The target is a polymorphic toxin type 50 domain-containing protein from Pectobacterium wasabiae. Its binding site spans strands, loops and a short helical stretch, and is rich in lysine and histidine, with hydrophobic side chains scattered among them.

Target sequence: MSTKIHDGAQGKHIPGHSNYVDGKSVINAKPQELLDNYHSGNINTTRVINDNKLKVDFGDVTGTHKDMNGTGTPTSWGIIHCGKNGAHIVPAIPDTL

The starting design is a helical minibinder of 82 residues: SQEEQFNEEKREFQRLAAEARALVRAGDRPAATRLLAEAWELFQIVDDSAPDSERARRLAERIAREMMRELERLRRAIEASQ

Here is the predicted structure of the unmutated complex.
């Protein structure tokens, strides 16, 4: 699992970033800090989706999940996706619902 | 390889979509809606990708288009079940 955020992929979810894409879920927390917390073992709840994706409850509001209609819902959950050039985090709906 | 990763993401998506369709048929709309949201998250991840070749880019774009078509179909099926 990568220890560095891939800025290009992550930026698509950050308002104000040059790569930002309207309509995607919005991350409001600092992505590198979230990733560091995962790697340091400070995260209690994870589910493996596949070899490159983990669904994680970060414990505090991470950002806003936007659904297909553009409706936003605050969430503490995110998916850590590990790619060739680093990881990025997409806000996600909680597994408990 | 990136191509193997994209194909694995497509397979996971297909599994979620099939489960969501089964839940619609069973009348469990809340569960189907949850799987729709999870499938939508997988679409975003594919669409976020930074392909390392033109071949990988074309594969990722094709997979993302296929995912979007299925997501729209699933959303309509869930809405019709209400």

The binder's second helix supplies most of the interface, with help from the first and third. Each trial mutates the best binder so far, called the parent. All structures and binding effects here are computed rather than measured, and they may be mistaken.

## Trial 1: Q5L+I45F

Once Q5L+I45F is in the sequence, affinity is predicted to be lower. In the parent, I45 on the second helix rests against target K53, I79 and H81. Phenylalanine keeps K53 and H81 but trades I79 for target N52, suggesting that the ring cannot settle where isoleucine does. Binder position 5 only grazes the target with either side chain, although its share of the loss cannot be separated.

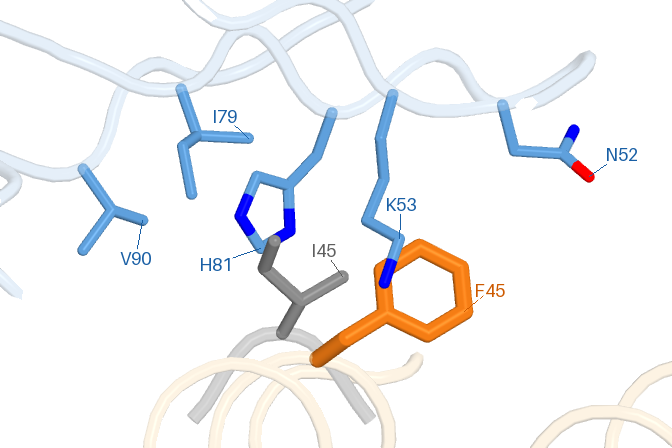
I45F beside target N52, K53, I79 and H81, with the old side chain gray, the new one orange and target residues blue. These views use one predicted model apiece and draw its polar contacts as dashes; some don't hold up in repeat predictions, and the text doesn't count them.

## Trial 2: M68I

Upon M68I, the complex is predicted to form about as readily as before. The binder's M68, on the third helix, only brushes the target's own M68, and isoleucine makes no lasting contact. Binder I45 also loses its packing against target K53, with little apparent cost. The parent is retained.

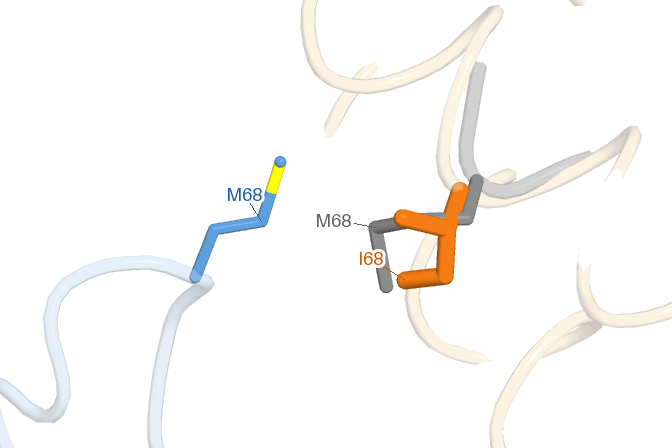
Binder mutation M68I, shown with the target's M68.

## Trial 3: A37L

As a variant of the parent, A37L is expected to be an equally effective binder. A37, on the second helix, touches target I93, and the longer leucine also reaches target H65 and D67. There seems to be room for a larger side chain, but filling it brings no clear benefit, and alanine stays.

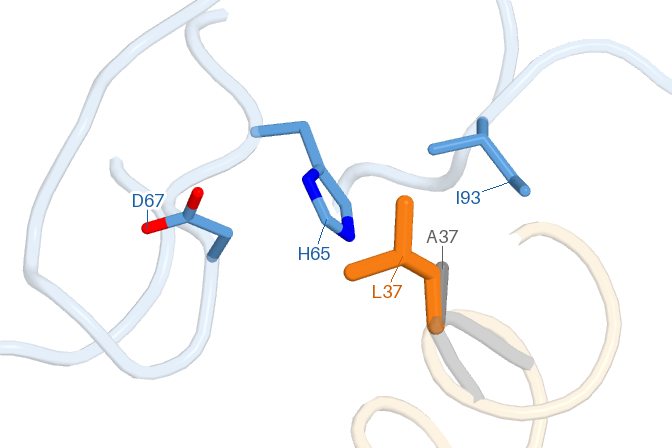
A37L with target H65, D67 and I93.

## Trial 4: R34I+D48L

Consider R34I+D48L, which is predicted to worsen binding greatly. Binder D48, late in the second helix, forms a salt bridge with target K24 and hydrogen bonds with target H13 and H88. Leucine lies against target K12 and K24 but can make none of these polar bonds. Earlier in the helix, R34I gives up packing against target L97 and most of that against I93. Removing a carboxylate from among lysines and histidines is a likely cause, though both mutations may contribute.

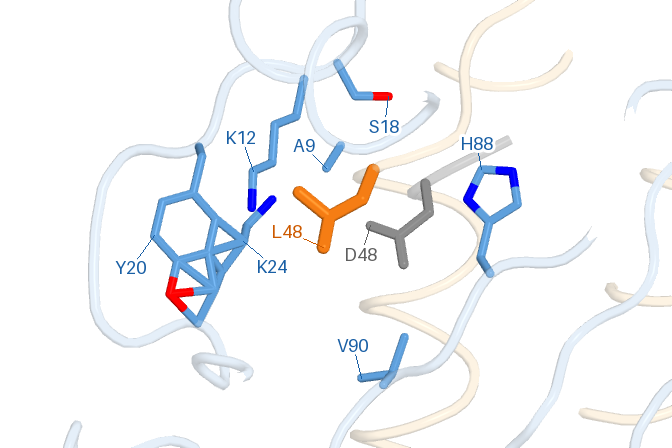
D48L among target residues including K12, K24 and H88.

## Trial 5: W40Q+E72K

For W40Q+E72K, the computed verdict is a large loss. Binder W40, midway along the second helix, hydrogen bonds to the backbone of target K66 and lies against target D67 and M68. Glutamine keeps the same partners, while position 72 on the third helix only skims target M68 before and after. These contacts do not explain the loss. The broad indole surface may matter, but the paired mutations leave that unproven.

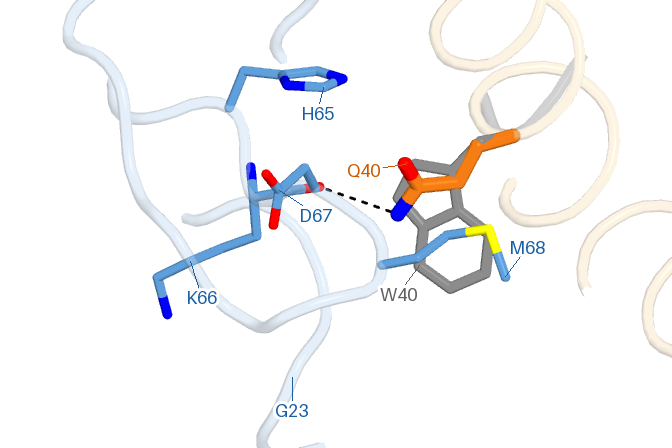
W40Q beside target K66, D67 and M68.

## Trial 6: D47Q

Once D47Q is in place, predicted affinity is essentially unchanged. On the second helix, the salt bridge from D47 to target K24 becomes a hydrogen bond, and the backbone hydrogen bond to target K12 survives. A neutral polar group appears sufficient, perhaps because binder D48 still pairs with the same lysine. The parent keeps D47.

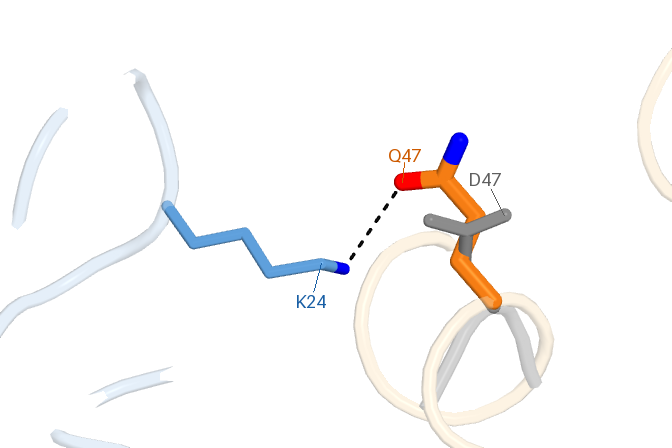
D47Q next to target K24.

## Trial 7: I45V

Upon I45V, the modelled complex forms far less readily. Valine retains the beta branch of isoleucine but is a carbon shorter. It still meets target K53 and H81, yet no longer reaches I79, and binder Q44 loses its packing against target K24. So large an effect from so small a change suggests that position 45 must fit closely against the target's strands.

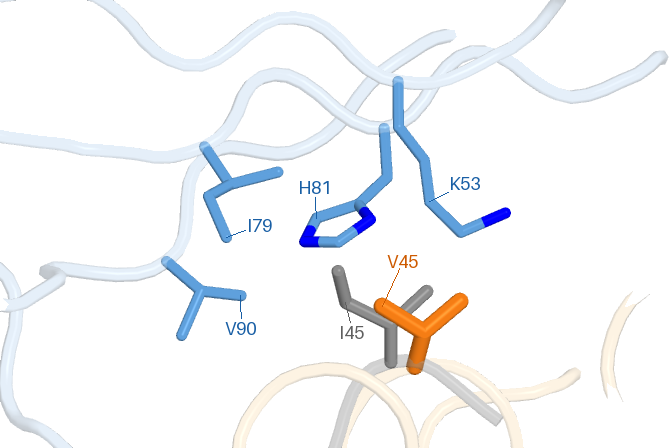
I45V with target K53, I79, H81 and V90.

## Trial 8: E9F+M68K

As a variant of the parent, E9F+M68K is a weaker binder in the prediction. E9, on the first helix, forms a salt bridge with target K53, which phenylalanine exchanges for packing against target H81. The new binder K68 has no persistent partner on the target. Since position 68 tolerates isoleucine, the missing salt bridge is the likelier explanation, although lysine could carry a cost of its own.

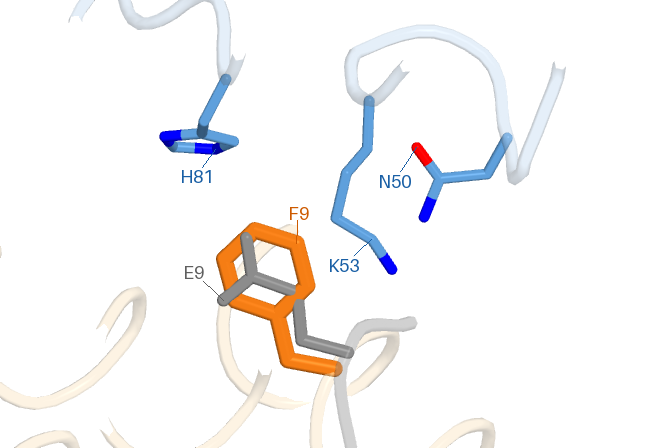
E9F near target N50, K53 and H81.

## Trial 9: I45L

Consider I45L, which sharply weakens the computed binding. Leucine touches target K53, I79 and H81, as isoleucine does, and adds target V90, so lost contacts cannot account for the result. The two side chains have the same volume but branch at different carbons. Taken with valine, this suggests that the site is sensitive to shape as well as size.

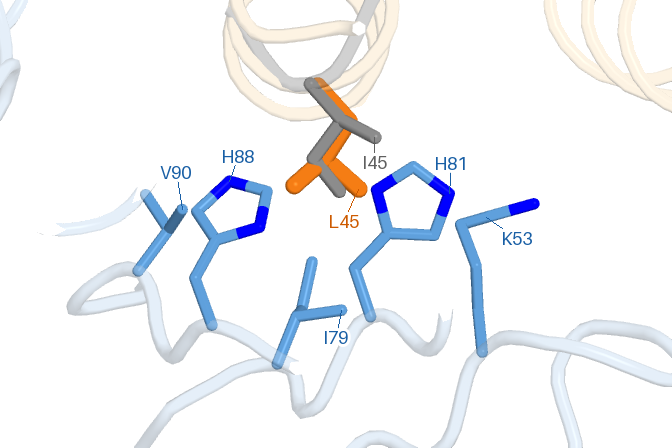
I45L against target K53, I79, H81 and V90.

## Trial 10: R34W+A37I

The predicted verdict on R34W+A37I is a loss. Both second-helix positions remain against target I93, while tryptophan meets target D95 instead of L97. Removing a positive charge near that aspartate may be unfavorable, and beta-branched isoleucine suits a helix less well than alanine. Neither explanation is tested alone.

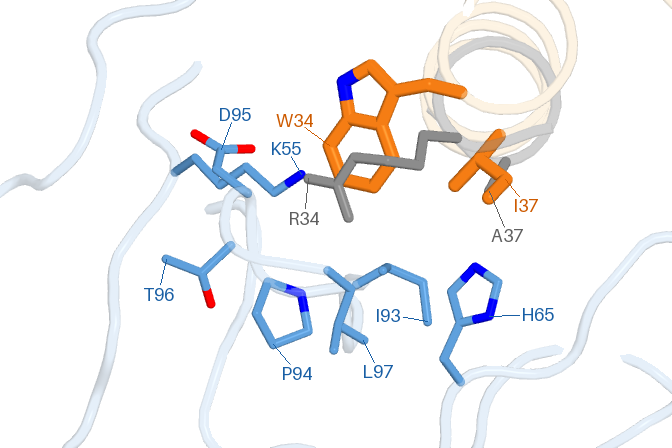
R34W+A37I with target I93, D95 and L97.

## Trial 11: E12M+I45S

Once E12M+I45S is introduced, affinity is expected to fall. On the first helix, methionine keeps the contact of E12 with target I49 and adds N50. Serine at binder position 45 hydrogen bonds to target K53 but abandons the packing against I79 and H81, a plausible source of the loss. The drop is smaller than with valine or leucine, possibly because the new polar bonds or E12M partly compensate.

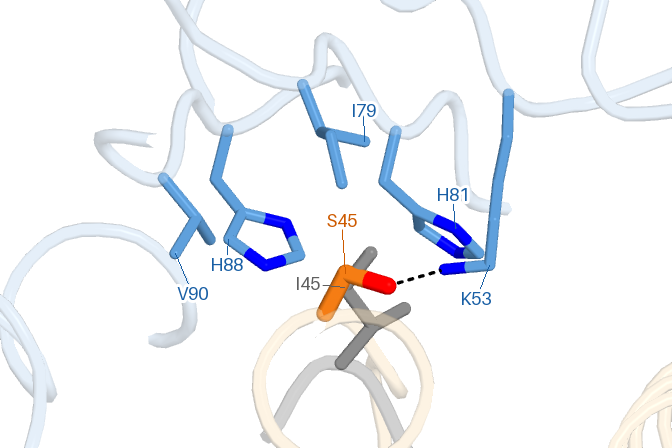
I45S with target K53, I79 and H81.

## Trial 12: D47E+D48S

Upon D47E+D48S, the complex is predicted to form less readily. Binder E47 preserves its salt bridge with target K24, and S48 still hydrogen bonds to target H13 and H88. However, position 48 loses its own bridge to K24, and both positions lose their backbone hydrogen bonds to target K12. As with D48L, the result is consistent with a need for negative charge at 48, without isolating it.

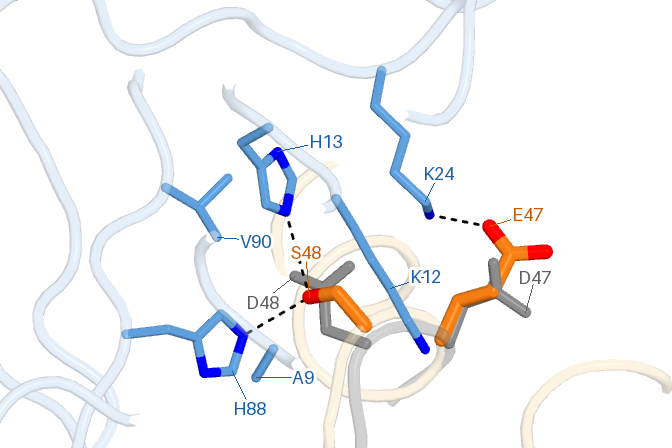
D47E+D48S among target K12, H13, K24 and H88.

## Trial 13: A50Y+E72R

As a variant of the parent, A50Y+E72R is predicted to be a stronger binder. A50, in the loop after the second helix, hardly reaches the target. Tyrosine spreads across target H6, G8, A9 and K12, and hydrogen bonds to target N19 and the backbone of G8. Binder R72, like the glutamate before it, only grazes target M68. Tyrosine makes the visible difference, but the charge reversal could also contribute. Both mutations pass into the new parent.

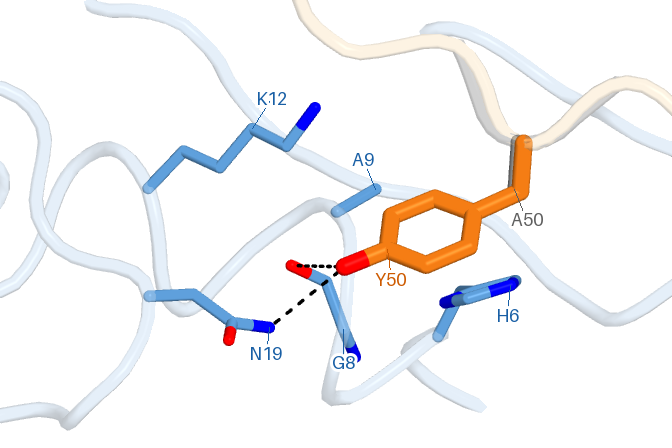
A50Y with target H6, G8, A9, K12 and N19.

## Trial 14: Q44E

Consider Q44E, which is predicted to improve binding. In the parent, Q44 on the second helix lies against target H13 and K24 and hydrogen bonds to the backbone of S25. Glutamate instead packs against target H65 and hydrogen bonds to it. An added negative charge plausibly suits this lysine-rich surface.

The binder also shifts on the target. Its Q5 and E9 gain contacts with target N50, its E41 takes over from E38 in pairing with target R47, and its A37 leaves target I93. The benefit may therefore be spread across the interface. Q44E is carried forward.

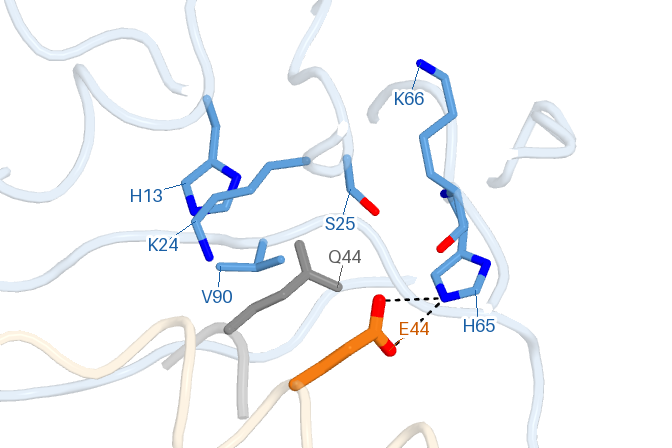
Q44E with target H13, K24, S25 and H65.

## Trial 15: E4R+Y50A

For E4R+Y50A, the computed verdict is neutral. Position 4, on the binder's first helix, makes no sustained target contact with either charge. Returning position 50 to alanine removes the packing against target H6, G8, A9 and K12. Either that packing is worth little in this parent or E4R offsets its loss. The parent is unchanged.

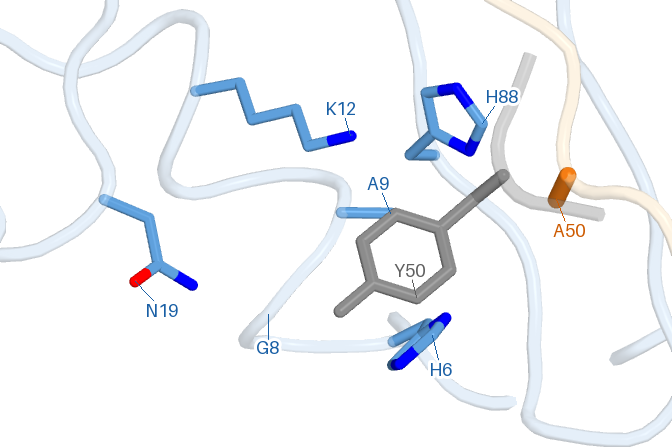
Y50A from E4R+Y50A, with target H6, G8, A9, K12 and H88.

## Trial 16: Y50A

Once Y50A alone is in the sequence, predicted affinity stays about the same. Alanine again gives up the ring's packing, now with no second mutation to compensate. Binder Y50 is thus dispensable in this parent, where it already lacks its earlier hydrogen bonds to target G8 and N19. It may have mattered more before Q44E shifted the binder, so the earlier gain cannot simply be assigned to E72R. The parent keeps Y50.

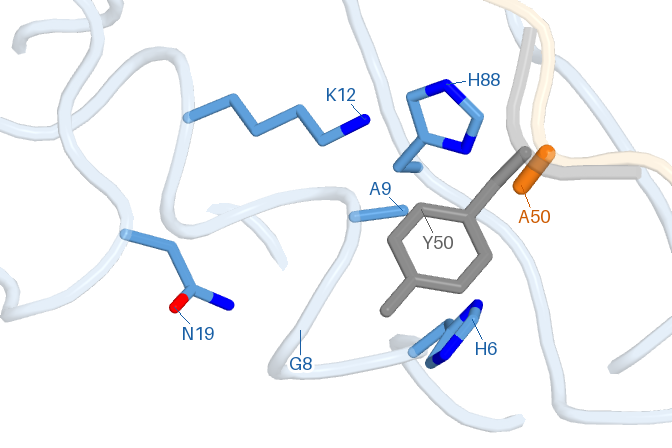
Y50A beside target H6, G8, A9, K12 and N19.

## Trial 17: R75E

Upon R75E, the modelled complex forms much less readily. Binder R75, on the third helix, lies along target M68 and hydrogen bonds to N69. Glutamate keeps both interactions, so the local contacts offer no explanation. Binder E44 loses its packing against target H65, but that also happens with the neutral Y50A. One possibility is that arginine's positive charge suits the neighborhood of target D67.

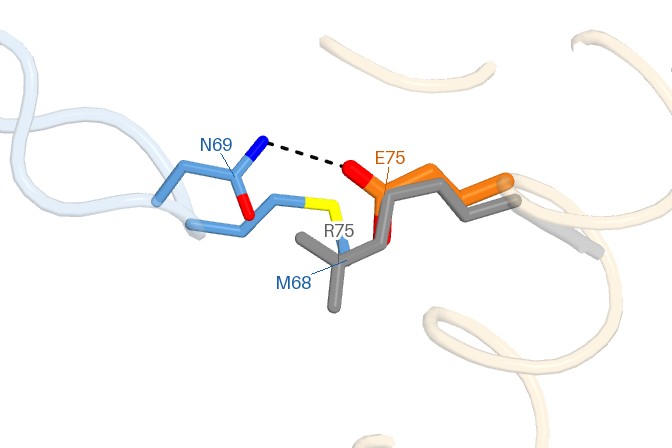
R75E with target M68 and N69.

## Trial 18: Y50A+R75Q

As a variant of the parent, Y50A+R75Q is expected to be a far weaker binder. Binder A50 loses touch with the target, while Q75 retains the contacts with target M68 and N69. Because Y50A alone is neutral, R75Q is the probable cause. Glutamine is uncharged, so repulsion cannot explain both replacements at 75. The loss of arginine's charge or reach fits them better.

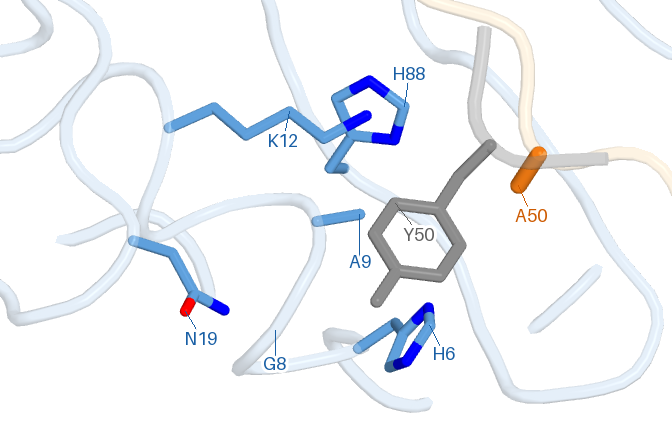
Y50A from Y50A+R75Q, with target H6, G8, A9 and K12.

## Trial 19: F6L

Consider F6L, which is predicted to worsen binding severely. Neither side chain at this first-helix position holds a contact with the target. Elsewhere, binder E44 loses its packing against target H65, and binder D48 loses contacts with target H88 and V90 while gaining a hydrogen bond to H13. F6 may support the arrangement of the binder's helices, an inference that the contacts cannot confirm.

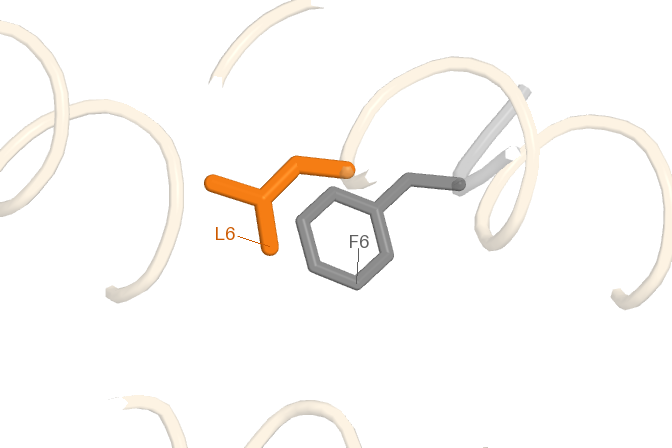
F6L on the binder, with no target residue near enough to be drawn.

## What the target wants

The best design carries Q44E+A50Y+E72R. It is predicted to bind better than the starting design, and its interface is modelled with confidence.

Final sequence: SQEEQFNEEKREFQRLAAEARALVRAGDRPAATRLLAEAWELFEIVDDSYPDSERARRLAERIAREMMRELRRLRRAIEASQ

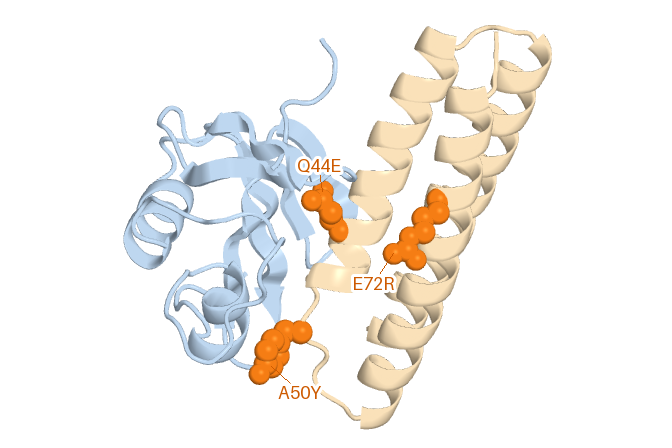
The final complex, with the target pale blue, the binder pale orange and the side chains of Q44E+A50Y+E72R as orange spheres.

The predictions favor an acidic second helix facing the target's basic residues and histidines. Binder E41 pairs with target R47 and K55, binder E44 hydrogen bonds to target H65, and binder D47 and D48 pair with target K24. Glutamate at 44 is the only gain traced to a single mutation. Paired mutations argue for keeping D48, along with the first helix's E9 opposite target K53, whereas position 47 accepts glutamine in the starting design.

Among these charges, the predictions favor isoleucine at binder position 45, against target K53 and I79, and arginine at 75, against target M68 and N69. They also favor keeping F6 away from the interface and, less certainly, W40, which joins binder L36 and L71 around target M68.

The changes to avoid are those that disturb these residues, including substitutions as conservative as I45V, I45L and F6L. Extra contact alone is a poor guide: leucine at 37 in the starting design and tyrosine at 50 in the final one both touch more of the target than alanine does, with little effect on predicted affinity.